Designing an antibody Fv against an Asp23/Gls24 family protein

The target is an Asp23/Gls24 family envelope stress response protein from Mycoplasmatota, or possibly one domain of it.

Target sequence: MNVITVSSGLNQTYSVSEDVLIQLIQQCASEVGNIKLDGTPKIVFNKDFSNASFIIDVKVKRNKNLGEVIDQFTSEFQSRFESLIDIKPQNIRVCFTDNY

Starting design: VH: QVQLQQSDAELVKPGASVKISCKASGYTFTNSEMHWVKQKPEQGLEWIGYIILFRARLKYNEKFKGKATLTADKSSSTAYMQLNSLTSEDSAVYFCKMKHSEYWGQGTTLTVSS VL: DIVMTQSQKFMSTSLGNRVSVTCKASQNIGAKAAWFQQKPGQSPKTLIYSAKYIYSGVPDRFTGSGSGTDFTLTINNVQSEDLAEYFCQQSKSGKGTFGGGTKLEIK

This is the structural model for those sequences.
């Protein structure tokens, strides 16, 4: 089962699905700008549902600073993930694949 | 895109209470942290607090504890801020904003006048 | 609580010039600073987040710099539409405290 389970106050839990995490990544790319996802992000869920690791292939707009754009995207993704789940992602690997 | 629509301007008497609403459209789980900001005429911005629409988490600026109460209705994607025991110092424009998308509501003007 | 101080309340410049707005935090906040623009009668707009990253749709003539306690918003080639008030904000503590603002005028 591909989820992350989050405690929400006393005696409450909720689970975040793979689809929600993919939507989060897609929205980060769209709103940060100068970056596009290359294919579907790959998510490796912890067996105990505590967290996940992320492999995200990206294209970066021609004539933009590669490091800055990727750092901007990674920072935004981590920030939104923390707001949703209250912890940092296990691991984030962003792979540059091409310009666009 | 998130769009934030705030309730209409309010004119109220001192001592009363008011509840300002902020309805988010286009909202998803990925952008649920709603902040509230106060701005007095021709003055700076003052952070009041935030509430996360999706889960029970909120935080207040200590200055506004007891003055402001933040609530949310997840089913309508609406955040509320109630201001109590109003005085002329509460006269201001109040904004809601989503943290991660940096969208701001249009502002709700509150005038506290005898 | 973290106090953000903008020591210049007013600044004047001419079209095409370069202007720098400064902001000082009362304690080290790393890079957790943001900059906002507010024109009269409008809601604030995000310019810069995490001290240096330009938000989507913001002209490249806006840049942010700094870390720790000292932060700077720089506007290159000032345009007439840049006439506004500029605010810094810290987010280190999860509380979003603002600086007092700096009004930019064109002389």
């Amino acid at each position: 089962m591909n989820v992350i389970t989050v405690s929400s106050g006393l005696n409450q839990t909720y689970s975040v699905s793979e689809d929600v995490l993919i939507q989060l990544i897609q929205q980060c790319a769209s709103e940060v700008g100068n970056i596009k996802l290359d294919g579907t992000p790959k998510i490796v869920f912890n067996k105990d549902f505590s967290n996940a690791s992320f492999i995200i292939d990206v294209k970066v707009k021609r004539n933009k600073n590669l490091g800055e754009v990727i750092d901007q995207f990674t920072s935004e993704f981590q920030s939104r993930f923390e707001s949703l789940i209250d912890i940092k992602p296990q691991n984030i690997r962003v792979c540059f694949t091409d310009n666009y | 895109q998130v769009q934030l629509q705030q309730s209409d301007a309010e004119l109220v008497k001192p001592g009363a209470s008011v509840k300002i609403s902020c309805k988010a459209s286009g909202y998803t789980f990925t952008n649920s942290e709603m902040h509230w900001v106060k701005q007095k005429p021709e003055q700076g911005l003052e952070w009041i607090g935030y509430i996360i629409l999706f889960r029970a988490r909120l935080k207040y600026n200590e200055k506004f504890k007891g003055k402001a109460t933040l609530t949310a209705d997840k089913s309508s994607s609406t955040a509320y801020m109630q201001l109590n025991s109003l005085t002329s110092e509460d006269s201001a424009v109040y904004f809601c904003k989503m943290k991660h998308s940096e969208y701001w509501g249009q502002g709700t003007t509150l005038t506290v006048s005898s | 609580d973290i106090v953000m101080t903008q020591s210049q309340k007013f600044m004047s410049t001419s079209l095409g010039n370069r202007v720098s707005v400064t902001c000082k935090a009362s304690q080290n906040i790393g890079a957790k600073a943001a900059w906002f623009q507010q024109k009269p009668g409008q809601s604030p707009k995000t310019l810069i987040y995490s001290a240096k990253y330009i938000y989507s749709g913001v002209p490249d003539r806006f840049t942010g710099s700094g870390s720790g306690t000292d932060f700077t918003l720089t506007i290159n080639n000032v345009q007439s539409e840049d006439l506004a008030e500029y605010f810094c904000q810290q987010s280190k503590s999860g509380k979003g405290t603002f600086g007092g603002g700096t009004k930019l005028e064109i002389k």

The starting Fv has no reliably modelled position on the target. All structures and binding effects here are computed rather than measured. Numbering is sequential along each chain, and binder residues are marked heavy or light. Each trial mutates the template, the best design so far.

1. The mutations are heavy T30->K in CDR-H1 and light Y53->L in CDR-L2, where neither old residue has a dependable contact. The predicted affinity trails that of the template, which stays. The variant also lacks a settled pose, so contacts cannot explain the loss.

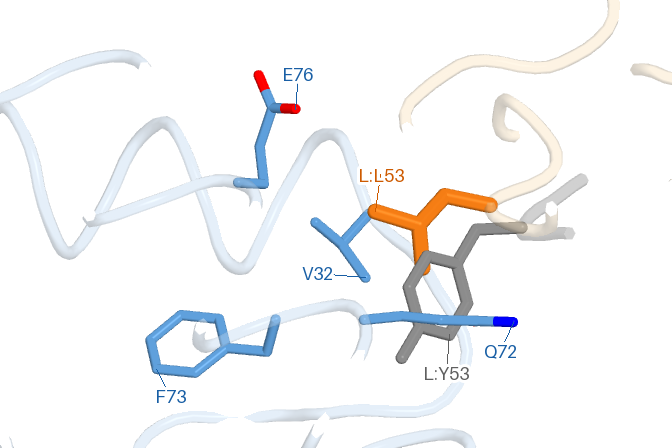
Light Y53->L near target Q72 and E76, with the old binder laid onto the new pose, the old side chain gray, the new one orange and target residues blue. Here and below, any dashes link polar atoms that lie close in one sampled model; a bond that most other predictions lack is treated as absent in the text.

2. Next come heavy I52->L in CDR-H2, light Y49->E in the framework and light S56->I in CDR-L2, again with no known contacts. This variant is predicted to bind worse and is dropped. Its placement remains too uncertain to suggest why.

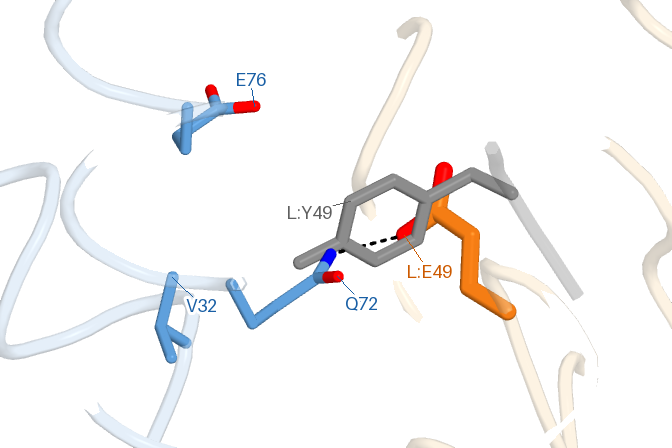
Light Y49->E with target V32, Q72 and E76.

3. Heavy T30->L and light Y53->W enlarge two residues that have no assigned partners. They are predicted to make a better binder, which becomes the template. A pose emerges: heavy L30 rests on target Q23 and L24, while light W53 lies against target E68 and Q72 and hydrogen-bonds to the latter. Added nonpolar surface on both chains plausibly anchors the Fv, though neither mutation is tested alone.

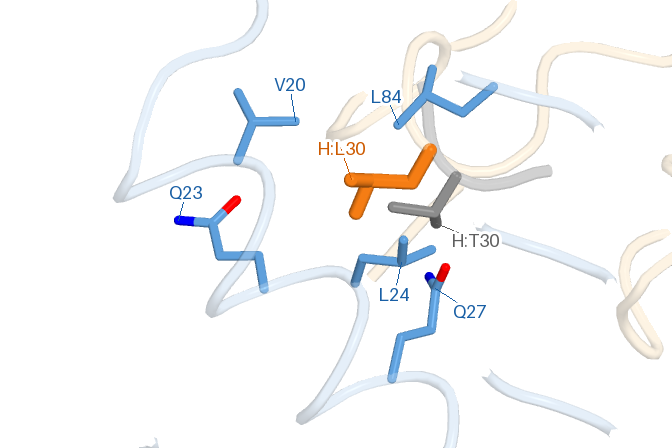
Heavy T30->L with target V20, Q23, L24 and Q27.

4. This trial combines heavy I52->L, heavy S101->G in CDR-H3 and light S91->D in CDR-L3. Of the old residues, only heavy S101 reaches the target, grazing E31. The modelled mutant looks like a large improvement and is carried forward. Heavy L52 merely brushes target S83, heavy G101 skims target E31 and R80, and light D91 has no steady partner. Elsewhere, hydrogen bonds form from heavy R55 to target Y14, light Y49 to target E76, and the light I54 backbone to target Q72. Heavy L30 loses its packing, and heavy N31 its bond to target Q27. The Fv seems to reseat, perhaps helped by glycine's small size.

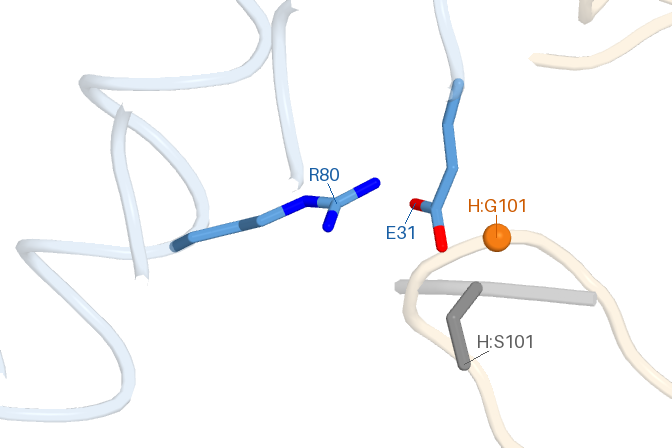
Heavy S101->G with target E31 and R80.

5. Heavy T28->I and heavy E33->Q alter CDR-H1 residues with no steady hold on the target. Predicted binding goes down sharply, and the template stays. The pose itself becomes uncertain, which the old contacts do not explain.

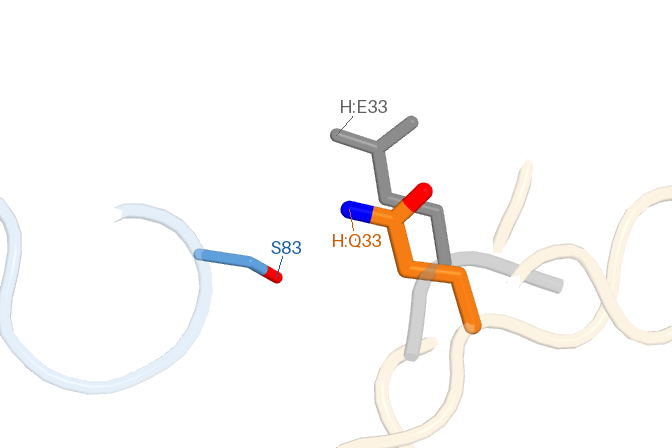
Heavy E33->Q near target S83.

6. Heavy T28->I now accompanies heavy R57->K in CDR-H2. The threonine has no partner, while the arginine forms a salt bridge with target D86. The computed affinity falls short of the template's, so both are dropped. Heavy I28 finds no partner, heavy K57 keeps the bridge, and heavy R55 gains a bond to the target S83 backbone. Lysine may replace arginine's branched hydrogen-bonding group imperfectly, but either mutation could be responsible.

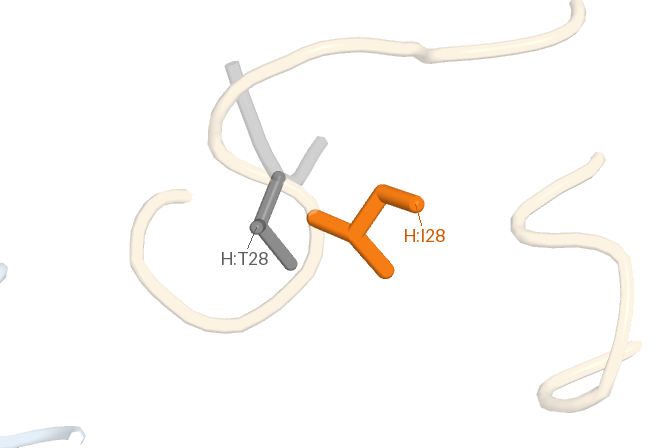
Heavy T28->I, with no target residue close enough to draw.

7. The mutations are heavy N31->I and heavy S32->N in CDR-H1. The asparagine leans on target L84, and the serine has no stable contact. The variant is predicted to bind better and becomes the template. Heavy I31 spans target V20 and L84, while heavy N32 stays unengaged. Heavy E33 gains a hydrogen bond to target S83, although heavy R55 leaves target Y14 and light Y49 loses its bond to target E76. The likely benefit is a hydrocarbon side chain replacing an amide on a hydrophobic patch.

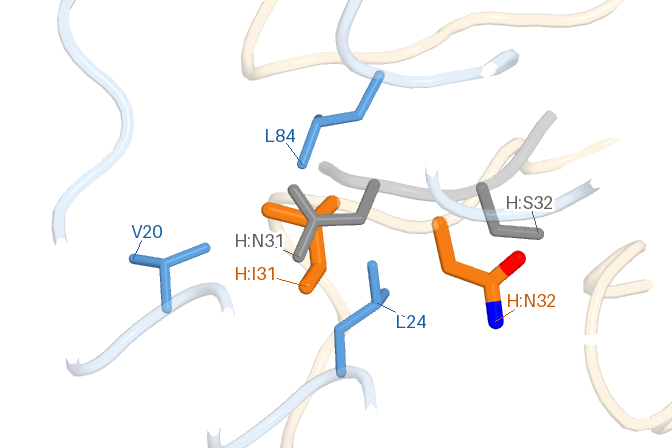
Heavy N31->I and S32->N with target V20, L24 and L84.

8. Here we have heavy E33->Q, heavy F54->L in CDR-H2 and light G30->N in CDR-L1. The glutamate bonds to target S83, the phenylalanine covers target Y14, V16 and L84, and the glycine has no partner. Predicted binding is about unchanged, so the template stays. Heavy Q33 only grazes target S83, and light N30 remains free. Heavy L54 gives up target V16 but bonds through its backbone to target S8. New contacts from heavy Y27, I31 and R55, to target Q23, L24 and S7 respectively, may offset the losses.

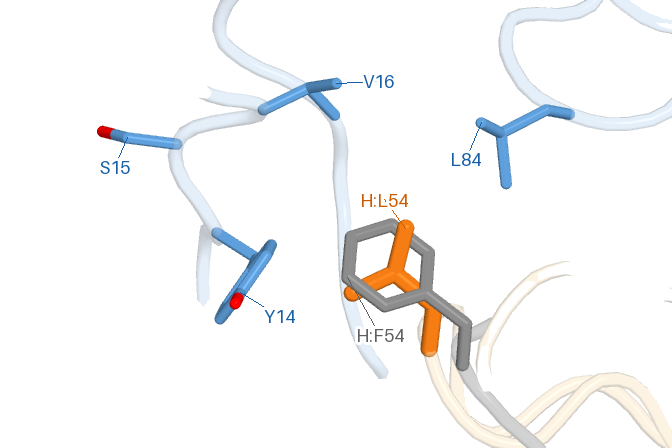
Heavy F54->L with target Y14, V16 and L84.

9. Heavy T28->E joins light Y49->N and light I54->W in CDR-L2. The threonine now rests on target Q27, the tyrosine bonds to target Q72 and lies against E76, and the isoleucine's backbone bonds to Q72. In the model this looks like a large step backward, and it is discarded. Light W54 keeps the backbone bond, but heavy E28 barely reaches target Q23 and light N49 only brushes target E76. Light Y55 also comes off target E31. Asparagine is probably too short to do the tyrosine's work.

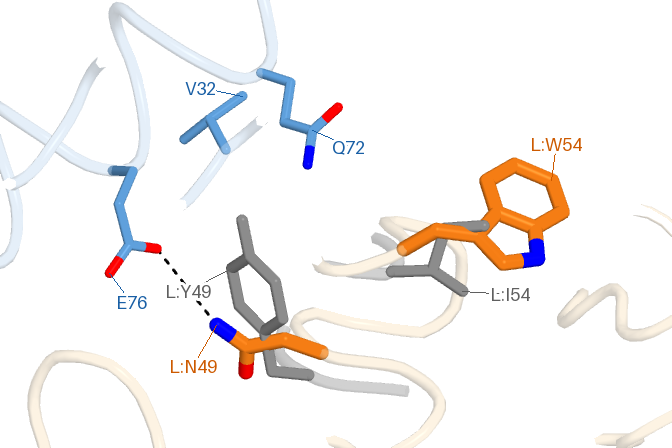
Light I54->W and Y49->N with target V32, Q72 and E76.

10. The set is heavy R55->F, heavy G101->R and light S56->E. The arginine forms a salt bridge with target D86 and a hydrogen bond to the L84 backbone, the glycine skims target E31 and R80, and the serine pairs backbone to backbone with target E31. Predicted binding drops steeply, and the template stands. Heavy F55 packs against target V6, Y14, V16 and L84, and heavy R101 against target E31, but light E56 only grazes target V32 and G33. Both salt bridges to target D86 vanish, as does packing by heavy I31 on target V20 and light Y55 on target E31. The new packing apparently cannot repay these losses.

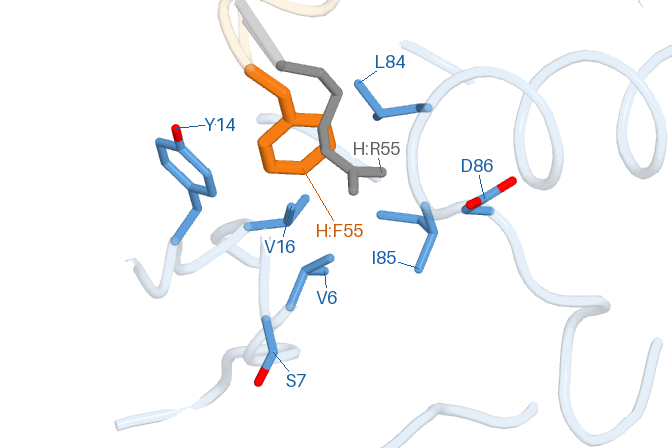
Heavy R55->F with target V6, Y14, V16, L84 and D86.

11. Heavy F54->W changes the ring on target Y14, V16 and L84, while light I54->V shortens a residue whose backbone bonds to target Q72. The expected affinity trails the template's, so neither is kept. Both retain their contacts, and heavy H100 gains a bond to target S83. However, heavy E33 loses its own bond there and heavy I31 leaves target V20. The larger ring may displace its neighbours.

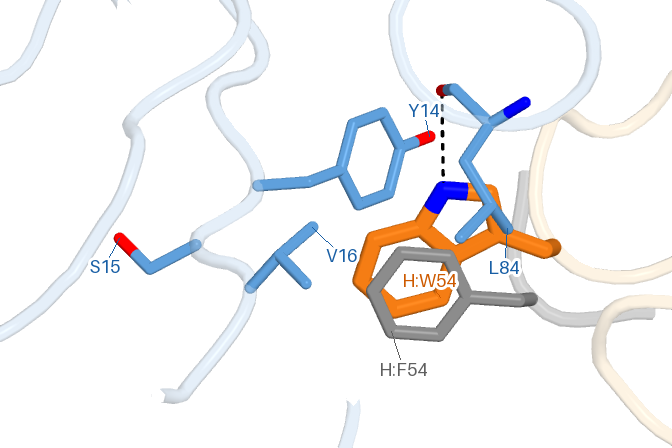
Heavy F54->W with target Y14, V16 and L84.

12. Heavy L52->I restores the starting residue at a faint contact with target S83. Heavy Y103->H, in CDR-H3, replaces a ring that packs against and hydrogen-bonds to target E31. The variant is expected to bind worse and is set aside. Heavy I52 still brushes target S83, and heavy H103 keeps the bond without the packing. Heavy R55 shifts from the target L84 backbone to that of S83, and heavy I31 loses target V20. Histidine may cover too little of the glutamate.

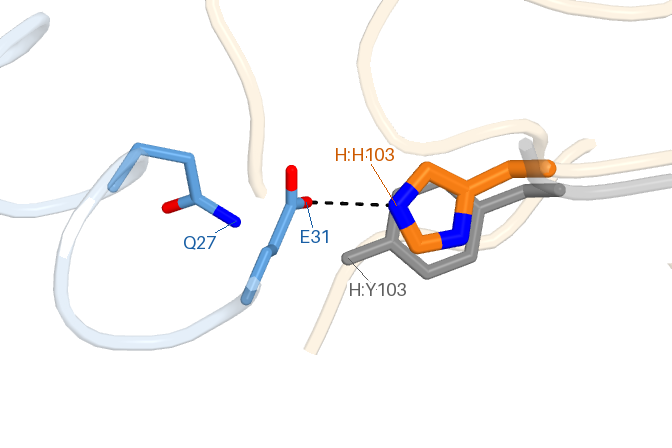
Heavy Y103->H with target Q27 and E31.

13. Heavy Y27->Q removes a CDR-H1 ring from target Q27, and heavy G101->K adds a side chain beside target E31 and R80. The prediction is a far poorer binder, leaving the template in place. Heavy Q27 hardly reaches target Q23, heavy K101 presses on target E31 without a salt bridge, and light Y55 loses its bond to target E76. As in trial 10, a long cation here may crowd the interface or repel target R80, though it is never tested alone.

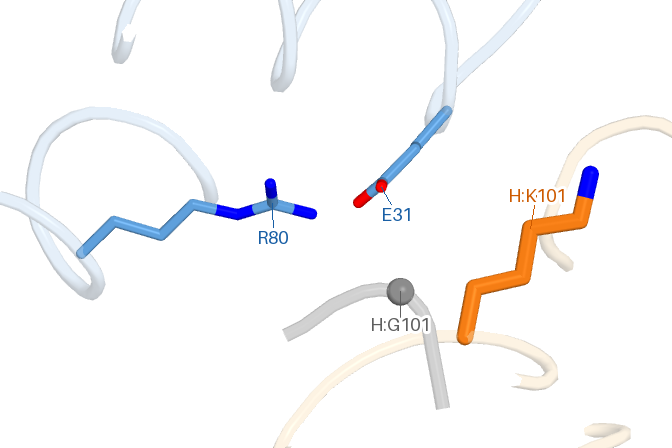
Heavy G101->K with target E31 and R80.

14. The mutations are heavy E33->D, L52->Y and A56->V. The glutamate bonds to target S83, the leucine brushes it, and the alanine, in CDR-H2, grazes target Y14. The modelled mutant looks like a step backward and is dropped. Heavy Y52 packs on target S83 and bonds to its backbone, but heavy D33 and V56 have no steady partners. Despite some gains elsewhere, heavy I31 loses target V20 and heavy R55 loses the target L84 backbone. Aspartate is plausibly too short to reach the serine.

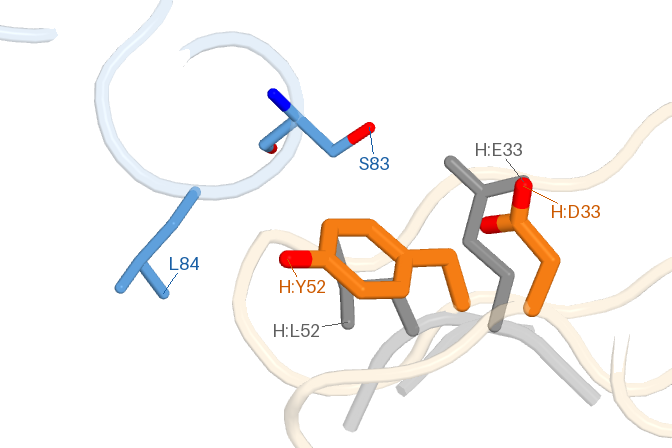
Heavy L52->Y and E33->D with target S83 and L84.

15. Heavy I31->F and light W53->N replace residues lying on target V20 and L84, and on target Q72, respectively. Predicted binding goes far down, and the template stays. Both keep their partners, while light Y55 loses its bond to target E76. Contacts explain little here, but phenylalanine may fit less snugly and asparagine buries less surface than tryptophan.

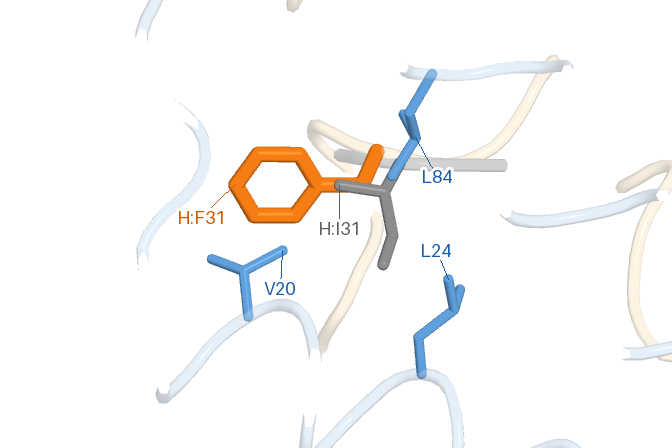
Heavy I31->F with target V20, L24 and L84.

16. Heavy E33->R reverses the charge bonded to target S83, and heavy Y103->W enlarges the ring on target E31. The computed affinity falls far below the template's. Both new residues barely meet those partners. Heavy H100 gains a bond to target E76 as light Y55 loses one. Neither bulkier side chain seems able to reproduce the original hydrogen-bond geometry.

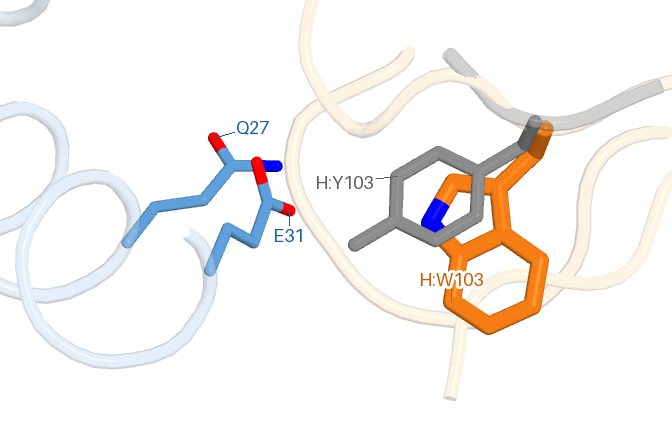
Heavy Y103->W with target Q27 and E31.

The best design comes from trial 7. It carries heavy T30->L, N31->I, S32->N, I52->L and S101->G, plus light Y53->W and S91->D. It has a confidently modelled interface and is predicted to bind far better than the start.

Final design: VH: QVQLQQSDAELVKPGASVKISCKASGYTFLINEMHWVKQKPEQGLEWIGYILLFRARLKYNEKFKGKATLTADKSSSTAYMQLNSLTSEDSAVYFCKMKHGEYWGQGTTLTVSS VL: DIVMTQSQKFMSTSLGNRVSVTCKASQNIGAKAAWFQQKPGQSPKTLIYSAKWIYSGVPDRFTGSGSGTDFTLTINNVQSEDLAEYFCQQDKSGKGTFGGGTKLEIK

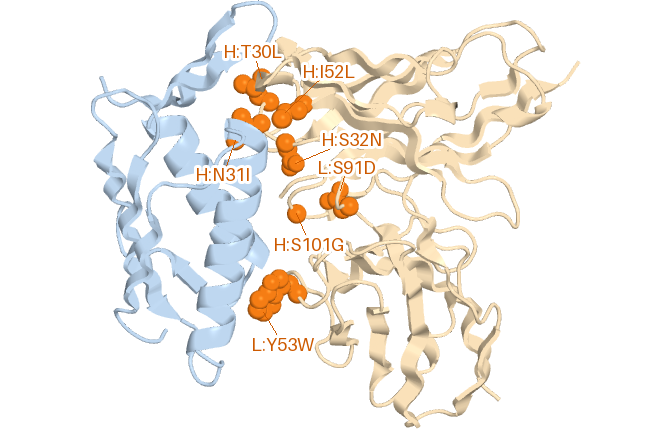
The final complex, with the target pale blue, the binder pale orange and side chains that differ from the start as orange spheres.

Because every trial combines mutations, preferences at single positions are inferences. On the target's hydrophobic patch, the predictions favor isoleucine at heavy 31 against V20 and L84, and phenylalanine at heavy 54 against Y14, V16 and L84, where leucine may also serve. At its edge they favor arginines at heavy 55 and 57 for target D86, and glutamate at heavy 33 for target S83.

Along the polar helices, they favor rings that pack and often also hydrogen-bond: heavy Y27 on target Q27, heavy Y103 and light Y55 on target E31, light Y49 and Y55 on target E76, and light Y49 and W53 on target Q72. Heavy T28 and H100 add packing on target Q27 and R80, while the backbones of light I54 and S56 bond to target Q72 and E31.

The predictions argue against long cations at heavy 101, larger rings at heavy 31, 54 and 103, replacing interface aromatics with small polar residues, and trading the target D86 salt bridges for hydrophobic contact.